Engineer: The site on this Bro-N domain-containing protein from Helicobacter mixes greasy helix and strand surfaces with charged loops. How does a helical minibinder cover the hydrophobic part while accommodating the polar edges?

Target: MQLQVFNHKDLGQVRVIGDNENPLFCLRDICEVLEIGNVSDVKNAINREFEGGVDLIYPIQDSLGRTQQATFITEPQLYFVLMRSDKPKAKPFRQWVVNEVLPSC

Starting binder: GSLEEFVKKIIKLFQFLFNIKVKLLISSYRRAIKKSSSSENAILLEIKLRKELKKMQKRSRKIMKLFIKAFEEEEEEEERLRRRRRKLH

Folding the sequences together gives this model.
């Protein structure tokens, strides 16, 4: 598996490993794009909603060249993160997407 | 409004994710075409690539539209509930 870096002028950088059939996205990069400050809370939410949770760890280098262990998430988990909200009313919407929208795709 | 800004950000993000997947798919097919022993196989691989790209684009648009529609319905229900609370108060 080879690490690839994708840049968007407005959204920023997203690191990806894997291929088109099984892309894995750097969770911290996705949280940065979405302006989510609490990465651990997002990781915990994924672990509650997905069997097996988030245990894809891949080494990356930080800005100082140090190797860091980073969490990577699947495409379905990414869609879950996109729909996640801290507001109580978000749960029915989130369940609708997970149960009806993503399977029909 | 803030709903419009959120929708624009989501559209940009889905487009970005789609472009990432397109680049991964094209890279996969370029390797297969380079290994092809015949020009006929290479042509068939290019046709298959075009079909898969069209299918991915159609799916990405469908997912994005459903996502935005579901979010808009949630915001309308939230506004309805806020008006109901103000009326009772």
């Amino acid at each position: 598996m080879q690490l690839q870096v994708f840049n968007h002028k407005d959204l920023g950088q997203v690191r990806v490993i894997g291929d088109n059939e099984n892309p894995l996205f750097c969770l911290r990069d996705i949280c940065e794009v979405l302006e989510i400050g609490n990465v651990s809370d997002v990781k915990n939410a994924i672990n509650r909603e997905f069997e097996g949770g988030v245990d894809l760890i891949y080494p990356i280098q930080d800005s100082l060249g140090r190797t860091q262990q980073a969490t990577f998430i699947t495409e379905p988990q990414l869609y879950f993160v996109l729909m996640r909200s801290d507001k109580p009313k978000a749960k029915p919407f989130r369940q609708w997407v997970v149960n009806e929208v993503l399977p029909s795709c | 409004g803030s709903l419009e800004e959120f929708v624009k950000k989501i559209i940009k993000l889905f487009q970005f994710l789609f472009n990432i997947k397109v680049k991964l798919l094209i890279s996969s097919y370029r390797r297969a075409i380079k290994k092809s022993s015949s020009s006929e196989n290479a042509i068939l691989l290019e046709i298959k690539l075009r079909k898969e790209l069209k299918k991915m684009q159609k799916r990405s648009r469908k997912i994005m539209k459903l996502f935005i529609k579901a979010f808009e319905e949630e915001e309308e229900e939230e506004e309805r509930l806020r008006r109901r609370r103000r009326k009772l108060h």

Analyst: Every structure and binding effect discussed here is a computational prediction, not a measurement. Each design is compared with the baseline, the best binder so far.

Engineer: Is K9R+R59A a tighter or a looser binder than the starting design?

Analyst: Looser, by prediction. On binder helix 1, R9 keeps lysine's salt bridge to target E35 and hydrogen bond to the V33 backbone, and also reaches L11. On helix 2, A59 gives up arginine's hydrogen bond and packing with target C105. That loss may be the cost, but neither substitution is isolated.

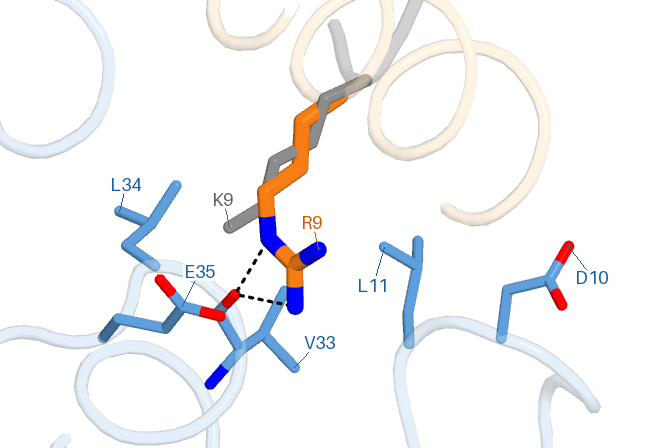
K9R near target L11, V33 and E35, with the old side chain gray, the new one orange and target residues blue. The close-ups each come from a single predicted structure, whose polar contacts are dashed; the text goes by what most predictions agree on, which may be fewer bonds.

Engineer: Would F16L+L25I hurt binding?

Analyst: Yes, it's predicted to hurt. Binder F16 lies against target F6, N7, H8, L11 and V14, whereas the smaller leucine reaches only H8 and L11. Position 25 meets target N20 either way, so lost aromatic coverage is the likelier explanation.

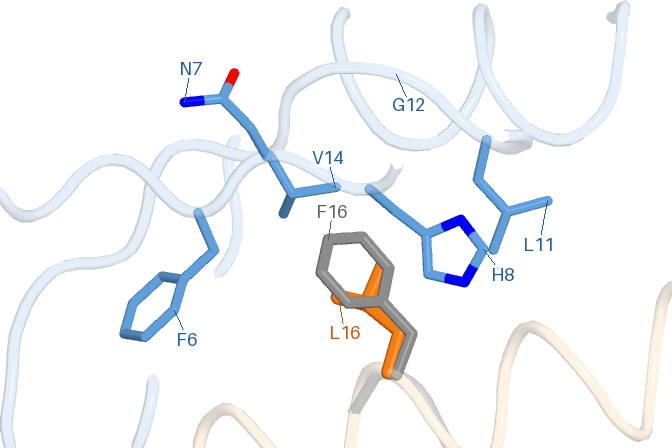
F16L beside target F6, H8, L11 and V14.

Engineer: Would L66Y+F67Y outcompete the baseline?

Analyst: No, it would be expected to lose. On helix 2, position 66 goes from grazing target V101 to resting against F93 and W96. Y67 keeps target L82, hydrogen-bonds to its backbone and adds P88 and F93, but leaves M83. Burying hydroxyls can be costly, though these contacts don't settle the cause.

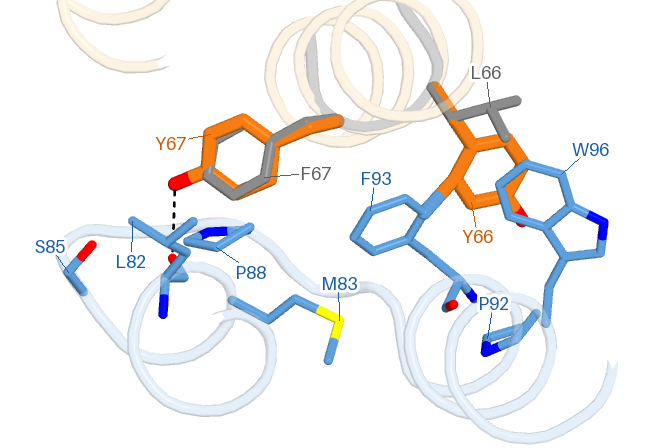
L66Y+F67Y near target L82, M83, F93 and W96, with the old binder overlaid on the new pose.

Engineer: Does K12R+L24V bind more tightly or more loosely?

Analyst: Far more loosely, the prediction says. Binder K12 normally pairs with target D10 and leans on L11, while binder L24 covers target F6, D19 and N20. The variant has no reliable placement, so there are no new contacts to interpret.

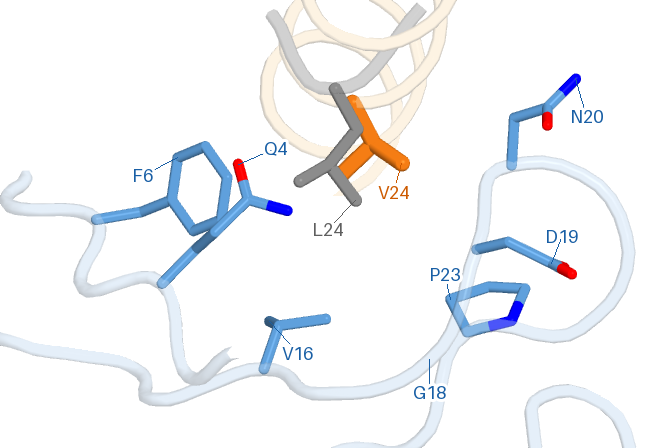
L24V near target F6, D19 and N20.

Engineer: Would F14L weaken the binder's hold?

Analyst: No, it's predicted to help. Leucine retains the ring's contacts with target Y79 and L82, and binder I10 now reaches L82 too. A smaller hydrophobe may let helix 1 seat more comfortably. F14L enters the baseline.

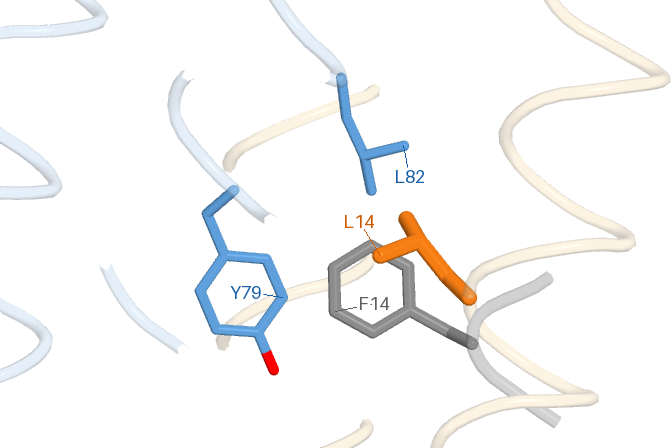
F14L against target Y79 and L82.

Engineer: Would K21L+S27Q beat that baseline for the target?

Analyst: Yes, it's expected to. Binder position 21 trades contact with target N20 and a salt bridge to E75 for nonpolar packing against P23. Q27 hydrogen-bonds to target Q4, where serine had no lasting partner. Binder S28 also bonds to N20, while binder M56 and R59 lose N20 and C105, respectively. Either substitution could be responsible, and both carry forward.

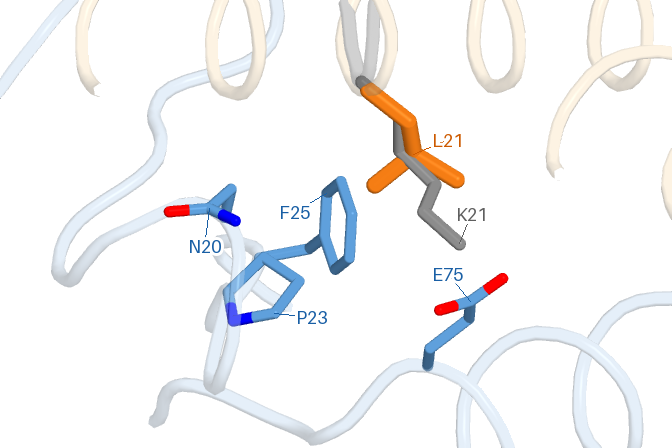
K21L among target N20, P23, F25 and E75.

Engineer: Is L24M+K62R tighter or looser?

Analyst: Neither; predicted affinity roughly matches the baseline. Binder M24 keeps target N20 and exchanges F6 for V16, D19 and P23, perhaps an even trade. On helix 2, R62 only brushes target E100, where lysine had no partner.

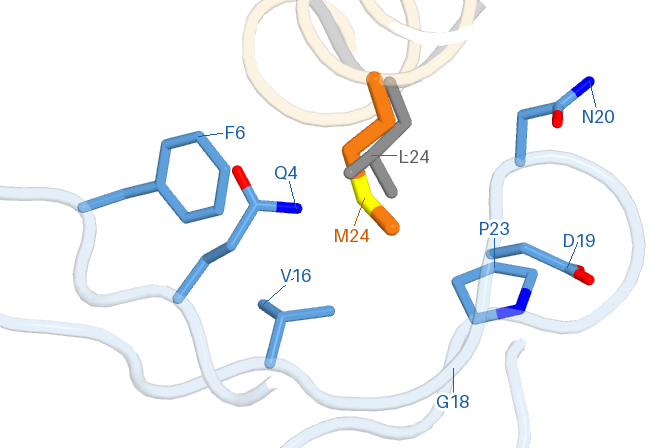
L24M near target F6, V16, D19, N20 and P23.

Engineer: Would F67H harm binding?

Analyst: Yes, badly, according to the prediction. Binder F67 nestles among target Y79, L82, M83, F93 and W96, while histidine merely grazes F93. The binder shifts, and its I10 and A70 lose target L82 and F93, respectively. A smaller, polar ring apparently suits this greasy pocket poorly.

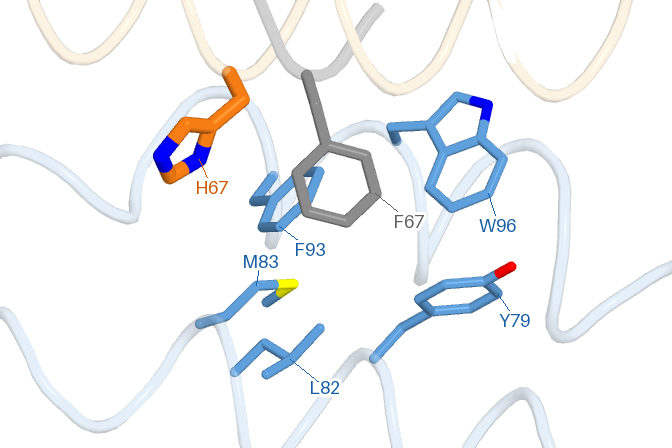
F67H with target Y79, L82, M83, F93 and W96.

Engineer: Could A42K+F67H outcompete the baseline?

Analyst: No, it's predicted to lose heavily. Binder position 42 stays clear of the target as either residue, and H67 holds none of phenylalanine's contacts. Binder I63 moves from target Y79 to W96. Histidine alone gives a similar result, so it probably explains this one.

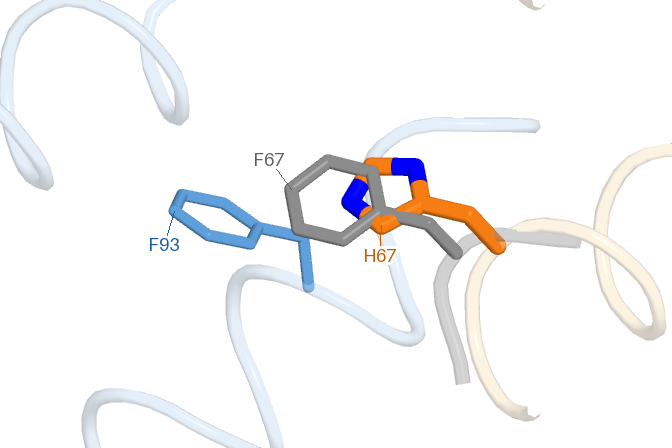
F67H near target F93, with the old binder overlaid on the new pose.

Engineer: Does F16Y+Q27Y tighten or loosen binding?

Analyst: It loosens predicted binding greatly. Binder Y16 keeps phenylalanine's neighbors and adds hydrogen bonds to the backbone of target F6, N7, H8 and G12. But Y27 loses the bond to target Q4, binder S28 releases N20, and binder I10 and F67 lose L82 and F93, respectively. Extra hydrogen bonds don't guarantee a better fit, though the blame can't be divided.

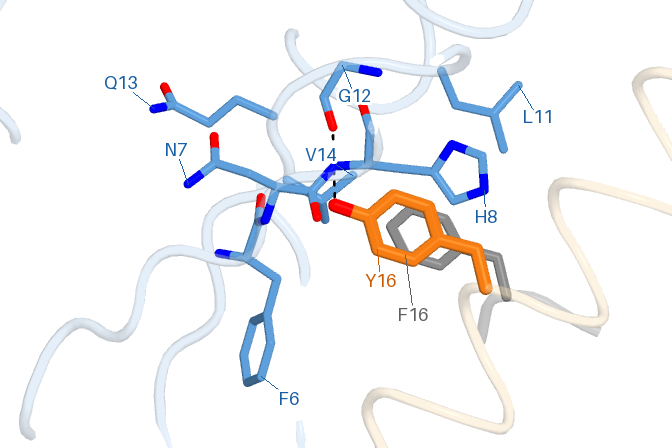
F16Y near target F6, N7, H8 and G12, with the old binder overlaid on the new pose.

Engineer: Would F16L+I20V hurt?

Analyst: Yes, the predicted damage is large. Binder L16 holds target H8, L11 and V14 but loses F6 and N7. Binder V20 keeps target F6 and swaps V14 for V16. Shrinking side chains a helical turn apart plausibly leaves this surface underfilled.

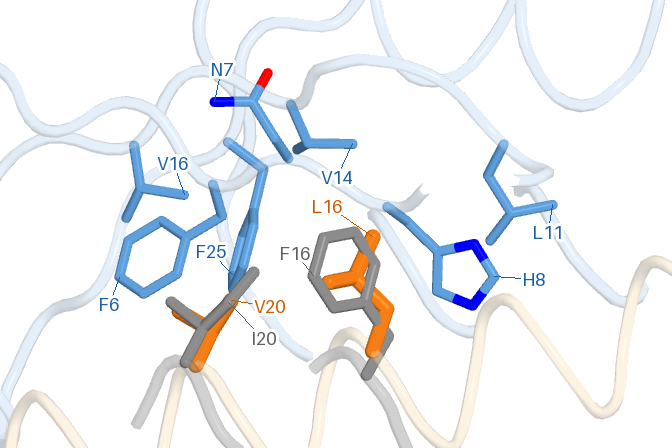
F16L+I20V against target F6, H8, L11, V14 and V16.

Engineer: Would E5R+K62R win out over the baseline?

Analyst: Probably not; they're modelled as evenly matched. Binder position 5 remains unengaged, and R62 just skims target S104 and C105. Binder E77 and E78 gain salt bridges to target K89 and K87, respectively, while binder F67 loses F93, with no evident net benefit.

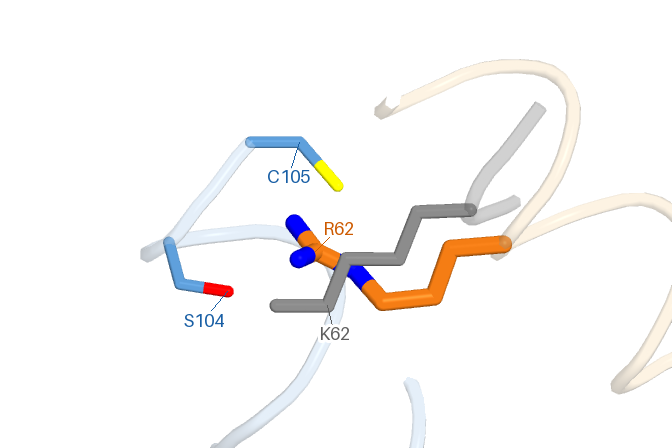
K62R near target S104 and C105.

Engineer: Is E5R alone tighter or looser?

Analyst: Neither, in the prediction. Glutamate and arginine both lack a stable partner at this helix 1 position, which may be why reversing the charge matters little. Elsewhere, binder E74 and E78 engage target K87, and binder F6 leaves target S85.

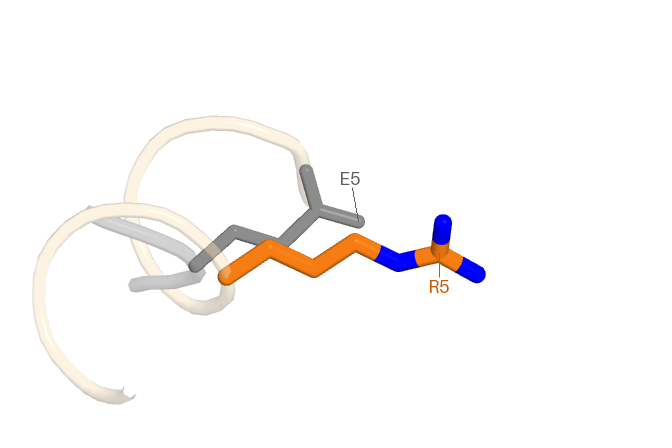
E5R, with no target residue close enough to be drawn.

Engineer: Would L14R+I20Y impair binding?

Analyst: Yes, a severe loss is predicted. Binder L14 sits against target Y79 and L82, and binder I20 against target F6 and V14. The variant has no dependable binding geometry. A buried charge or an oversized ring could be responsible, but that is only chemical inference.

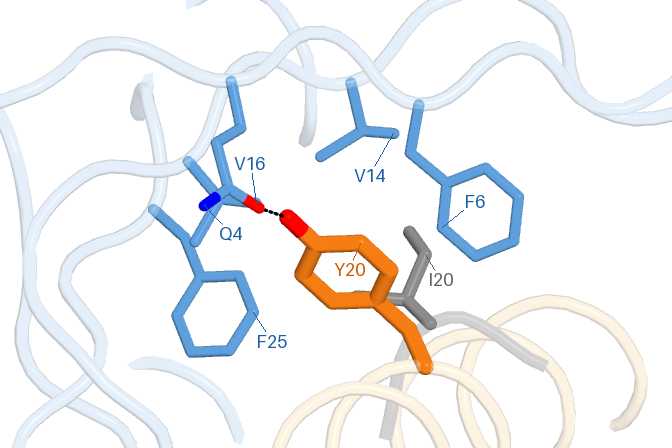
I20Y near target F6, V14, V16 and F25.

Engineer: Would L24M+E74M displace the baseline from the target?

Analyst: Likely not; their predicted binding is similar. Binder M24 again trades target F6 for V16, D19 and P23. On helix 2, M74 keeps glutamate's contact with target K89 and adds K87, so an acid seems unnecessary there.

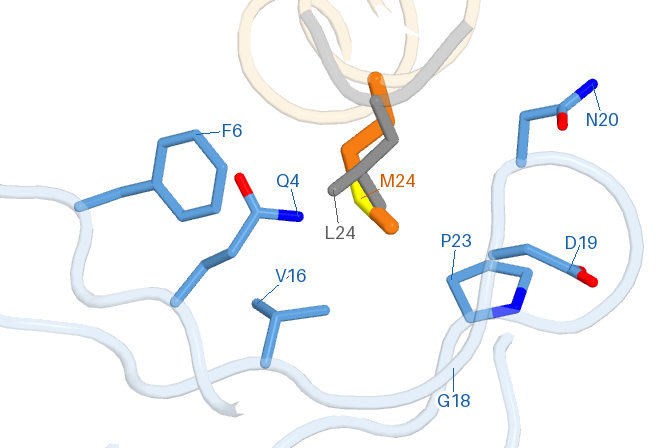
L24M beside target V16, D19, N20 and P23.

Engineer: Does K62R by itself bind more tightly or more loosely?

Analyst: Its expected affinity is about unchanged. Neither side chain engages the target consistently, and the charge is preserved.

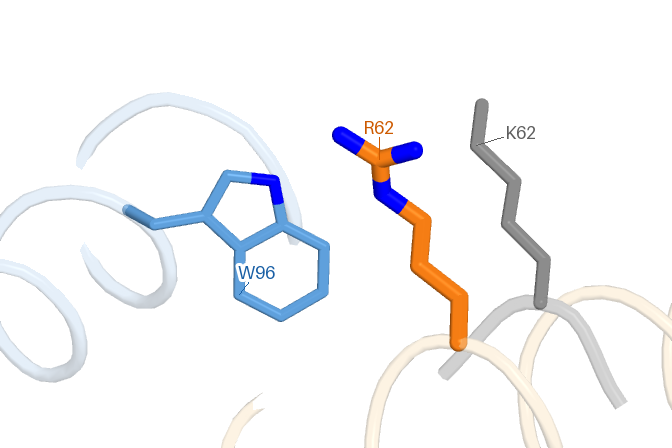
K62R near target W96.

Engineer: Would E52R hurt?

Analyst: No, it's predicted to have no real effect. On helix 2, the previously unengaged position forms a salt bridge with target E21, and binder E74 and E77 gain polar contacts with target S85 and K89. However, binder S28 loses its bond to target N20, and binder R80 approaches the like-charged K89. These changes may cancel.

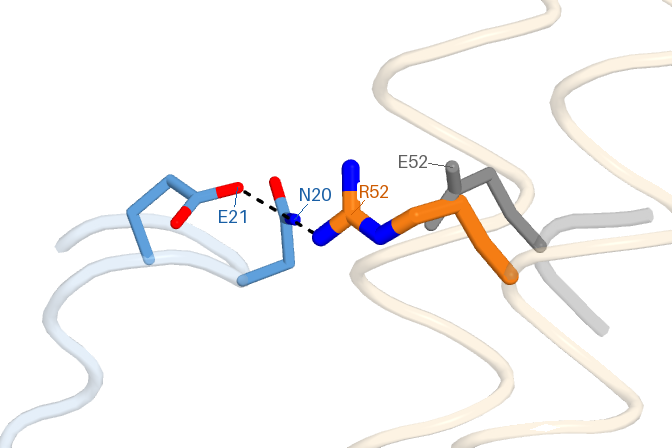
E52R near target N20 and E21.

Engineer: Which design comes out best overall?

Analyst: F14L+K21L+S27Q, which is predicted to bind far better than the start, with a confidently modelled interface.

Final binder: GSLEEFVKKIIKLLQFLFNILVKLLIQSYRRAIKKSSSSENAILLEIKLRKELKKMQKRSRKIMKLFIKAFEEEEEEEERLRRRRRKLH

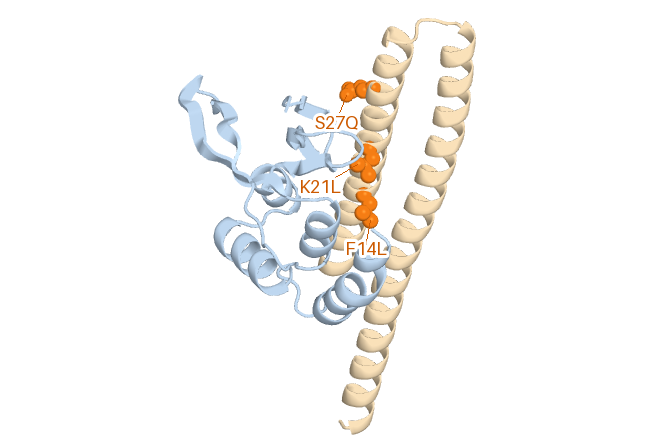
The final complex, with the target pale blue, the binder pale orange and the substituted side chains as orange spheres.

Engineer: So what does this target want from a binder?

Analyst: The predictions favor a continuous hydrophobic face with anchors of the right size. On binder helix 1, L13, L14 and L17 cover the patch around target L78, Y79 and L82, with leucine preferred to phenylalanine at 14. Binder F16 and I20 cover target F6 and V14, and leucine or methionine appears acceptable at 24. On helix 2, the predictions favor phenylalanine at 67, in the pocket bounded by target M83, F93 and W96.

At the edges, they favor the pairing of binder L21 against target P23 with binder Q27 bonding to target Q4. Binder K9 and K12 keep their salt bridges to target E35 and D10.

They argue most directly against histidine at 67. Designs that shrink 16 or 20, put tyrosine at 16, 20 or 67, or put arginine at 14 also fare worse, as does K12R+L24V, though all involve paired substitutions. Arginine at the peripheral positions 5, 52 and 62 brings no predicted gain.